Q: What is the target, and how does the starting design sit on it?

A: The target is a DeoR family transcriptional regulator from Enterococcus, possibly just one domain of it.

Target: MIENYIEKEIMRQVKLTEYLYECKKLVISDVAKRLDVSFNTIKRDFDRLVFQLEDYIVSYEITKTHMTVWFDTIYTRYDLIKQIYSYSKFLNVCLLYLTDETNYLTIVENEFVSVTKAFQLKKMLNNIL

Starting binder: MRRRRSRSSRRRRRLRRIKDIAWAKLHLFIIFFHENEDADEAILRYYFRLLKRFVRIQKELLA

Folding the sequences together gives this model.
Amino acid sequence: MIENYIEKEIMRQVKLTEYLYECKKLVISDVAKRLDVSFNTIKRDFDRLVFQLEDYIVSYEITKTHMTVWFDTIYTRYDLIKQIYSYSKFLNVCLLYLTDETNYLTIVENEFVSVTKAFQLKKMLNNIL
Amino acid sequence: MRRRRSRSSRRRRRLRRIKDIAWAKLHLFIIFFHENEDADEAILRYYFRLLKRFVRIQKELLA
């Protein structure tokens, strides 16, 4: 399944974004239980989400117990999820493959990853091929 | 003379457009597979091969 190849934090951020898109306001502890991660992990995910979707968000609020996001209504769920996926190193390497740019040094330079990480990403891509 | 410069610039813009379209198709496909939990690896490989062929054909049309 593609979920096994895409970074777990990216997949979790997609799920969190979908919850906020549908419900607007979430109880942090409930989201943490549903996604099987710590409370602090969900708070970090929220911080990353609001940064990554800055141009799509009118306003947001986070308290000790709740998180709320008001998305700009001109954007669809697809627009938001596509933006989150654009931060996936694995999917960016897939694009390099599609354009015949997957040599080792190109991955390091384009994705700003360590040599070890570039090797791992290329190995993961080869498992799909 | 000006034709040479204009041709190189047009080719770069078209290559960028091809890459942008490939991005869009890849992301839509991933969203589809995220929503369809029963999709297997064989379907993923098949789509990835189709997308690779799409990009190759578009680049060849620029040659």

This minibinder lays two helices against the target. The first uses W23, H27, I30 and I31 to cover a patch including target Y78, Y85, L91 and L95. The second places F48, L51, K52 and V55 around target L98. All structures and effects on binding here are computed predictions, not measurements. Each variant is compared with the template, the best design so far.

Q: Are the binder substitutions E37G and K52P likely to reinforce the interaction?

A: No, they likely undermine it, and no reliable pose emerges. Loop residue E37 has no lasting contact, but K52 lies against target Y97 and L98, hydrogen-bonds to the Y97 backbone and forms a salt bridge with D100. Proline cannot supply those polar links and may distort the second helix.

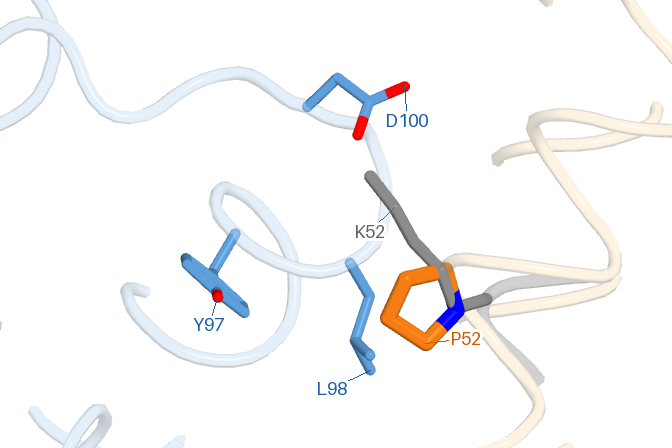
K52P is shown by target Y97, L98 and D100, with the old side chain gray, the new one orange and target residues blue. Throughout, dashed lines are the polar contacts of just the one model drawn; the description keeps to bonds found in a majority of the models.

Q: How would a binder carrying A39E, L51N and K52R fare?

A: Likely worse than the template, with its placement uncertain. A39 only grazes target M1, and arginine preserves the charge of K52. Asparagine puts a polar group where L51 meets target L98, a plausible but unisolated cause.

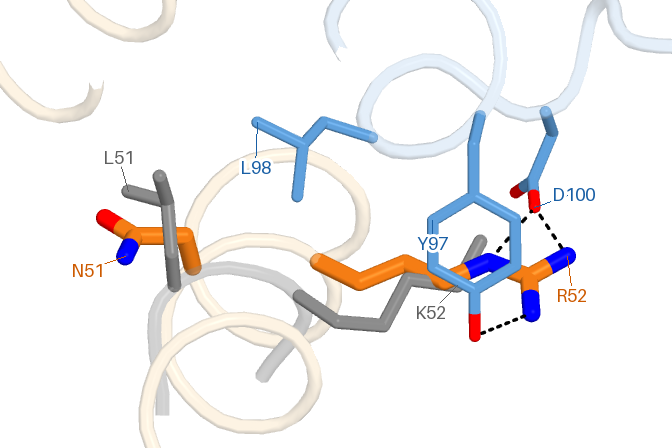
K52R and L51N are shown with target Y97, L98 and D100.

Q: How do I30V and F33M alter the interaction?

A: They are predicted to enhance it, so this variant becomes the template. In the first helix, V30 keeps target I2, Y85 and L91 and adds I6, while M33 stays against I2. Binder L26 now reaches target L91. The slimmer hydrophobic side chains may let the helix settle better, though neither can be credited alone.

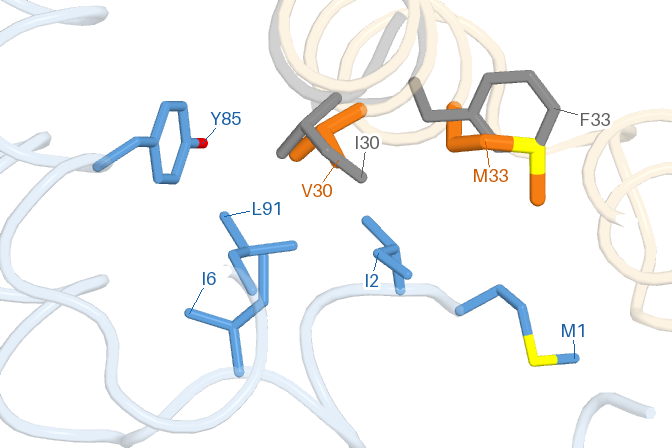
I30V and F33M are shown among target M1, I2, I6, Y85 and L91.

Q: Is binding diminished with W23F and L51Y?

A: Yes, sharply in the prediction, which finds no dependable pose. Phenylalanine offers less surface than W23 spreads over target S86, L91 and L95, and tyrosine may crowd the spot where L51 meets target L98.

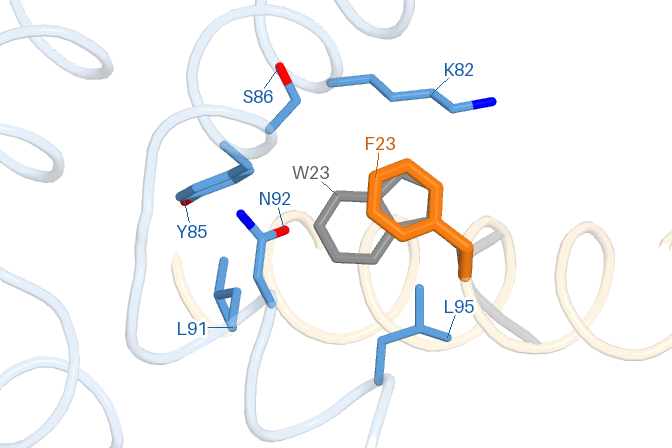
W23F is shown with target K82, Y85, S86, L91, N92 and L95.

Q: Would D40F, E41D and K59R reinforce the interaction?

A: No, they likely undermine it badly, leaving the pose unresolved. D40 only brushes target M1. E41 touches target M1 and hydrogen-bonds to Y5, which a shorter aspartate may not reach. K59 binds the target's T99 backbone and D100, and arginine may fit differently there.

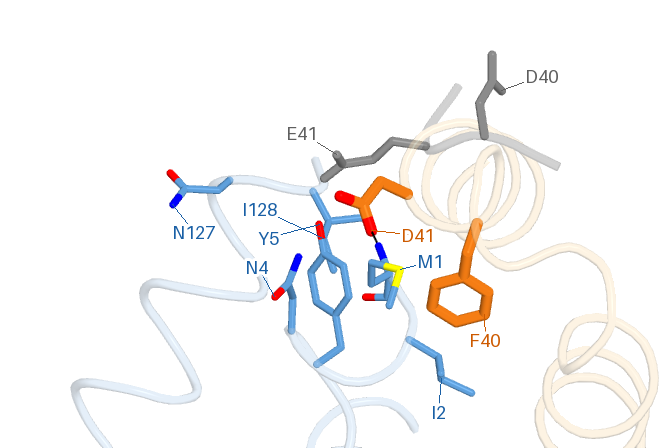
E41D and D40F are shown near target M1, I2, N4, Y5, N127 and I128.

Q: How would H34E with E41D fare?

A: Likely far worse, with no trustworthy pose. H34 rests on target M11, so glutamate would bring a charge to a greasy contact. E41D again shortens the side chain reaching target Y5, and either could be responsible.

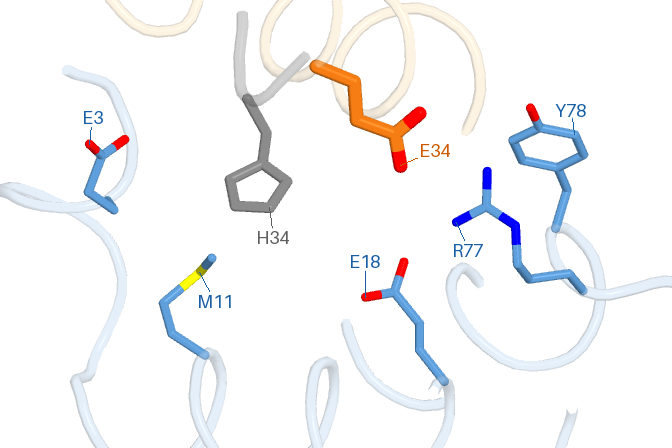
H34E is overlaid on the earlier design's pose, near target E3, M11, E18, R77 and Y78.

Q: What do R45Y, L51Y and K52M do to the interaction?

A: They are predicted to diminish it greatly, and the binder has no clear placement. All sit in the second helix. R45 hydrogen-bonds to the target's N127 backbone and touches I128, which tyrosine may not reproduce. Methionine removes the charge that pairs K52 with target D100, and L51Y adds bulk beside target L98.

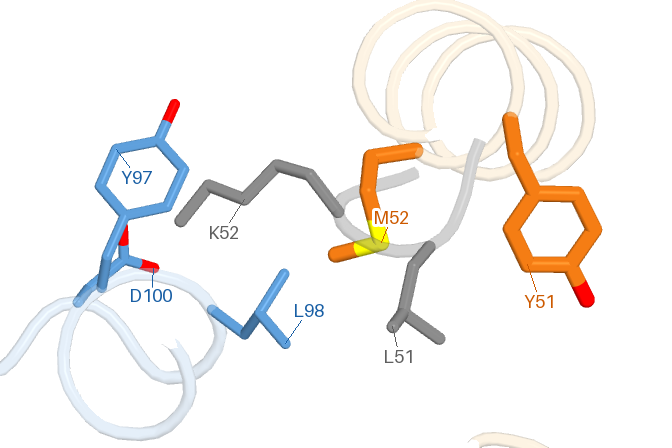
K52M and L51Y are overlaid on the earlier design's pose, beside target Y97, L98 and D100.

Q: Is binding diminished by V55A alone?

A: Yes, the predicted loss is large, and no convincing pose remains. V55 sits against target L98 and T99, and alanine is probably too small to fill that space.

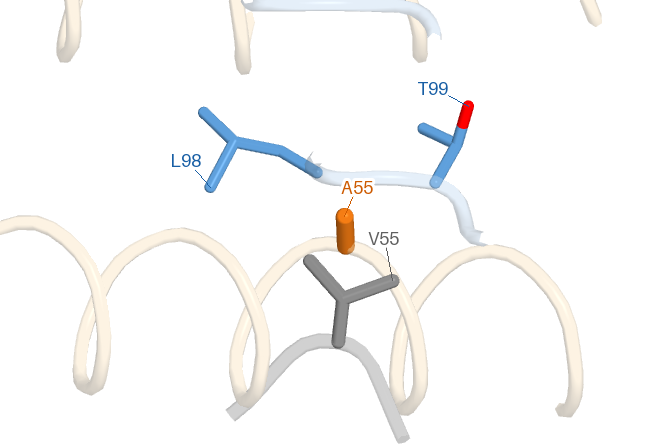
V55A is shown beside target L98 and T99.

Q: Is H27M likely to reinforce the interaction?

A: Yes, strongly so in the prediction, and it joins the template. Methionine touches target K82 and Y85 just as histidine does, but a flexible, nonpolar chain may better suit the lysine's hydrocarbon stem and the tyrosine ring. Binder I31 gains target K82 and H34 hydrogen-bonds to target E18, while binder L26 and V30 lose target L91 and I6, respectively.

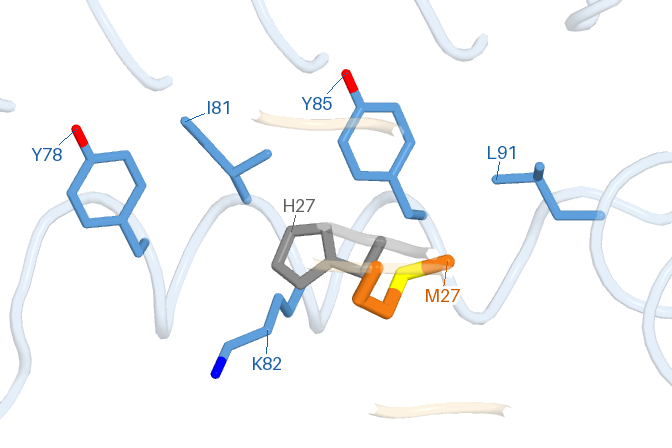
H27M is shown among target Y78, I81, K82, Y85 and L91.

Q: How would the binder fare with V55L?

A: Likely worse. Leucine keeps target L98 but loses T99, and binder K52 and R45 slip off target L98 and the N127 backbone, respectively. With alanine also disfavored, the site seems to suit valine's size and shape.

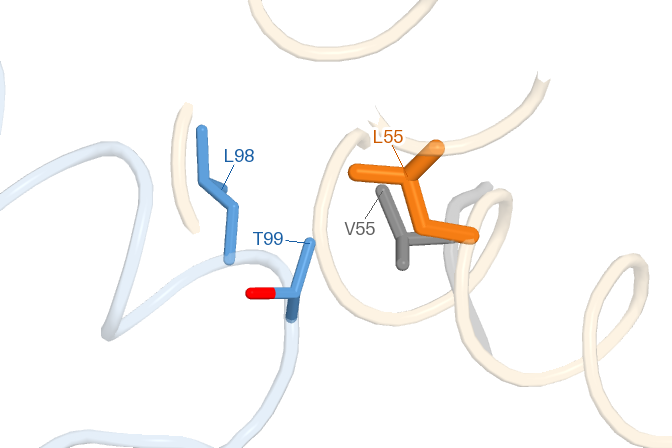
V55L is shown beside target L98 and T99.

Q: How does K52Q alter the interaction?

A: It greatly diminishes predicted binding. Glutamine touches target L98 but gives up Y97, including the backbone hydrogen bond, and the D100 salt bridge. Lysine's reach and charge both appear useful.

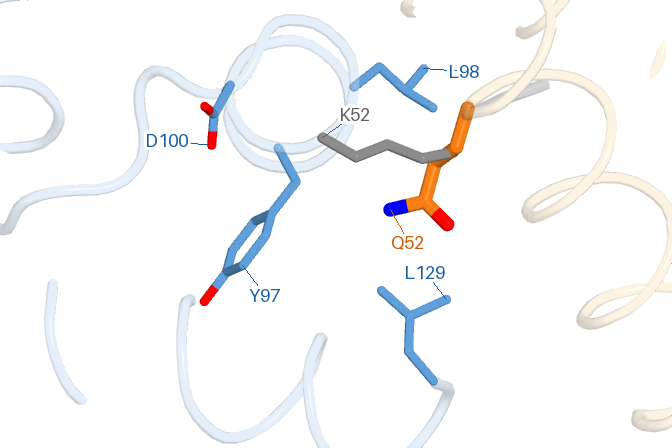
K52Q is shown with target Y97, L98, D100 and L129.

Q: Is binding diminished with L15R, I31L and H34L?

A: No, it is predicted to improve, and all three enter the template. In the first helix, L34 trades histidine's bond to target E18 for packing against I2, E3 and M11. L31 keeps target Y78 but drops K82, and R15 skims target E101, where leucine had no stable contact. Binder L26 gains target L91, C94 and L95, though K19 loses target T99 and E101. Broader hydrophobic packing may explain the net gain.

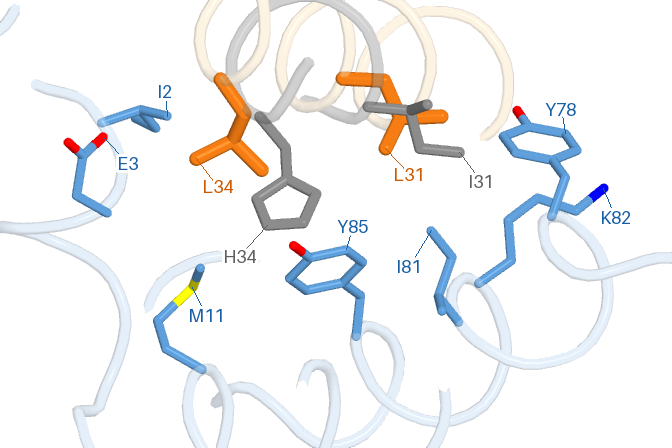
H34L and I31L are shown with target I2, E3, M11, Y78, I81, K82 and Y85.

Q: Would D40T, F48L and K52R reinforce the interaction?

A: No, they likely undermine it. F48 nestles among target C94, Y97, L98, L125, I128 and L129, whereas leucine reaches only L129. T40 remains marginal and R52 retains most of lysine's contacts, so the missing ring is the likeliest cause.

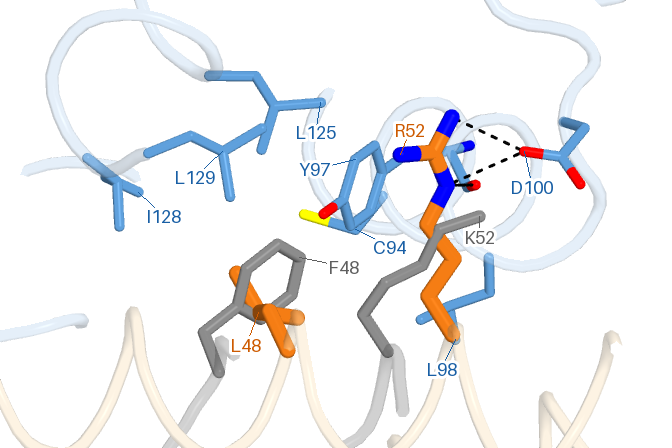
F48L and K52R are shown with target C94, Y97, L98, D100, L125, I128 and L129.

Q: How would M27I with E41K fare?

A: Likely on par with the template, which stays unchanged. I27 keeps target K82 and Y85 and adds Y78. K41 leaves target M1 and Y5 to hydrogen-bond with N127. The Y5 bond thus looks replaceable, although the two effects could be offsetting each other.

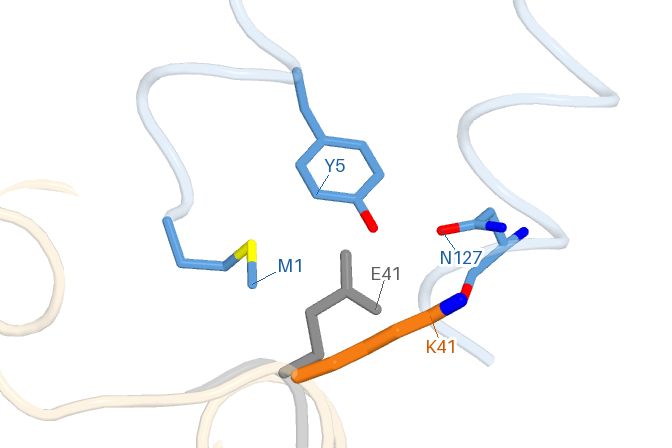
E41K is shown with target M1, Y5 and N127.

Q: What does K52Q do on the current template?

A: It diminishes predicted binding here too, though less severely. Glutamine again rests only on target L98, losing the D100 salt bridge and the bonds to the Y97 and L98 backbone.

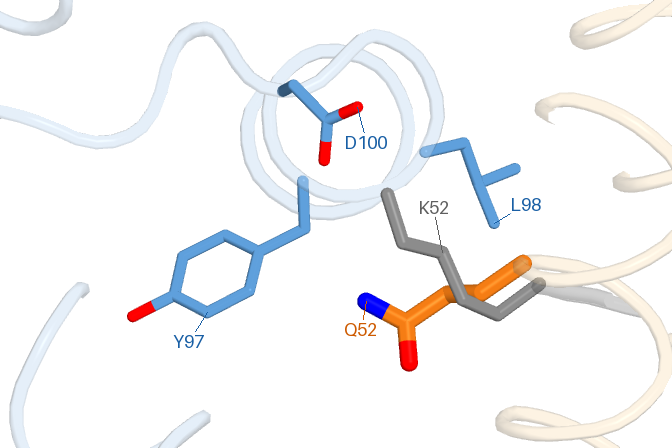
K52Q is shown beside target Y97, L98 and D100.

Q: Is binding diminished when I18A and E41K accompany K52Q?

A: Yes, heavily in the prediction, with no reliable pose. K52Q is already unfavorable alone. Trimming I18, which grazes target T99, and reversing the charge of E41 beside target Y5 may compound it.

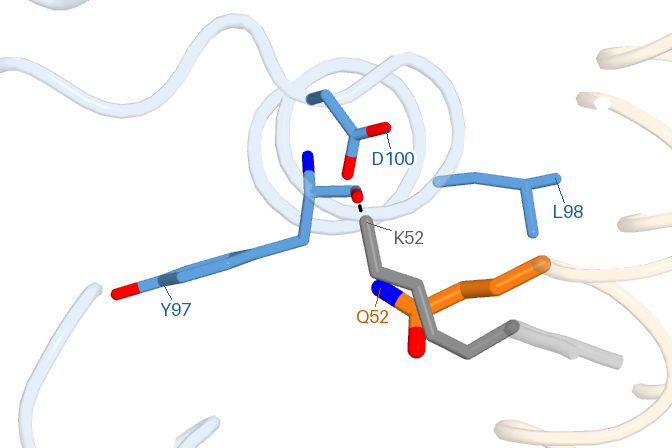
K52Q is drawn with target Y97, L98 and D100.

Q: Are M27V, D40F and E41W likely to reinforce the interaction?

A: No, they likely undermine it severely, and the pose is uncertain. Valine may be too short to replace M27 against target K82 and Y85, while the two large rings may crowd the area around target M1 and Y5.

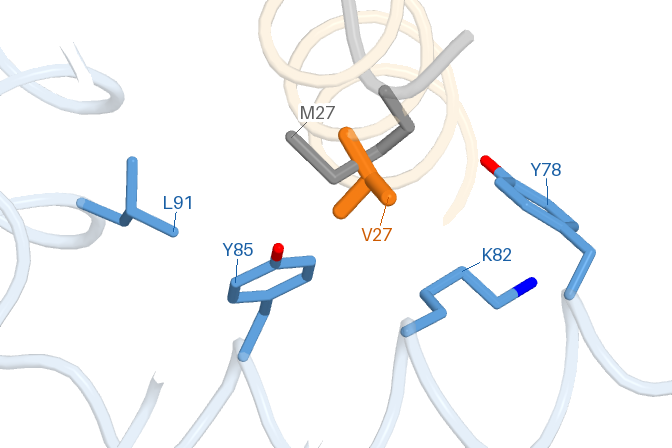
M27V is shown with target Y78, K82, Y85 and L91.

Q: How would I18A fare by itself?

A: Likely worse. Alanine loses only a glancing touch on target T99 from the first helix, so the contacts do not really explain the drop.

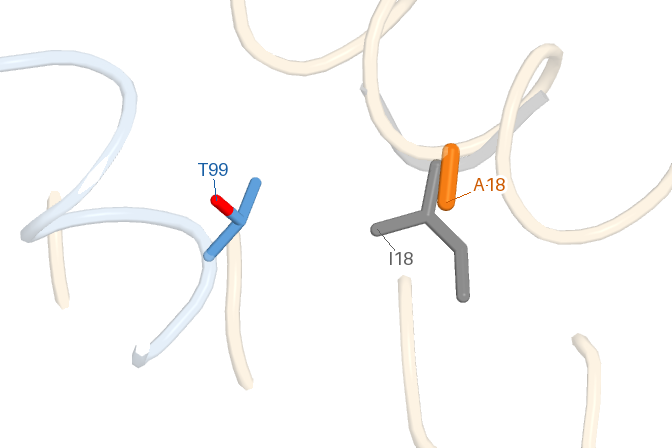
I18A is shown near target T99.

Q: How does L51A alter the interaction?

A: It greatly diminishes predicted binding. Alanine still touches target L98, but binder L26, V30 and L44 lose target L98, L91 and Y5, respectively, despite new polar links from R15 and R45. Leucine's bulk may help seat both helices.

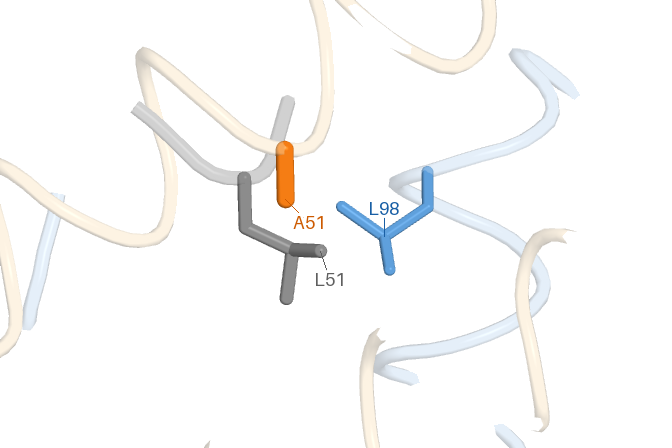
L51A is shown beside target L98.

Q: Which design comes out best overall?

A: The one with L15R, H27M, I30V, I31L, F33M and H34L. It has a confidently modelled interface and is predicted to bind far better than the start.

Best design: MRRRRSRSSRRRRRRRRIKDIAWAKLMLFVLFMLENEDADEAILRYYFRLLKRFVRIQKELLA

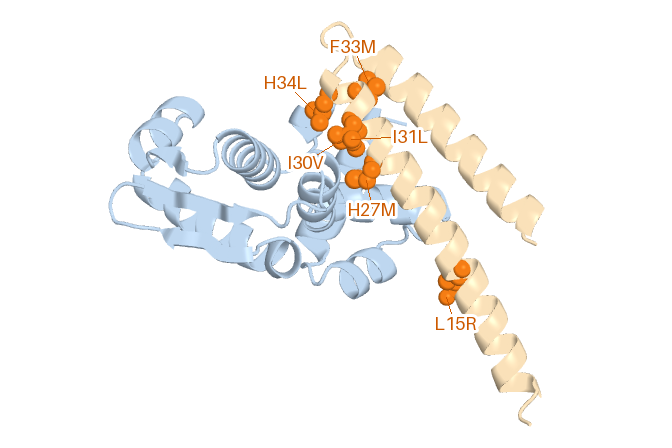
The whole final complex is shown with the target pale blue, the binder pale orange and side chains differing from the start as orange spheres.

Q: What does this target want from a binder?

A: The predictions favor well-fitted hydrophobic side chains bordered by polar links. On the first helix, that means W23, L26 and V30 around target L91, M27 against target K82 and Y85, and L31, M33 and L34 covering target Y78, I2 and M11. M27 is the clearest single gain.

On the second helix, they favor the ring of F48, leucine at 51 and valine at 55 around target L98. A long, positive side chain at 52 suits target D100 and the nearby backbone, with E41, R45 and K59 supplying further polar contacts.

They argue against shrinking I18, L51 or V55, enlarging V55, or removing the charge at 52. Replacing W23 or F48, shortening E41 and putting an acid at 34 also look unfavorable, though those substitutions appear only in combinations.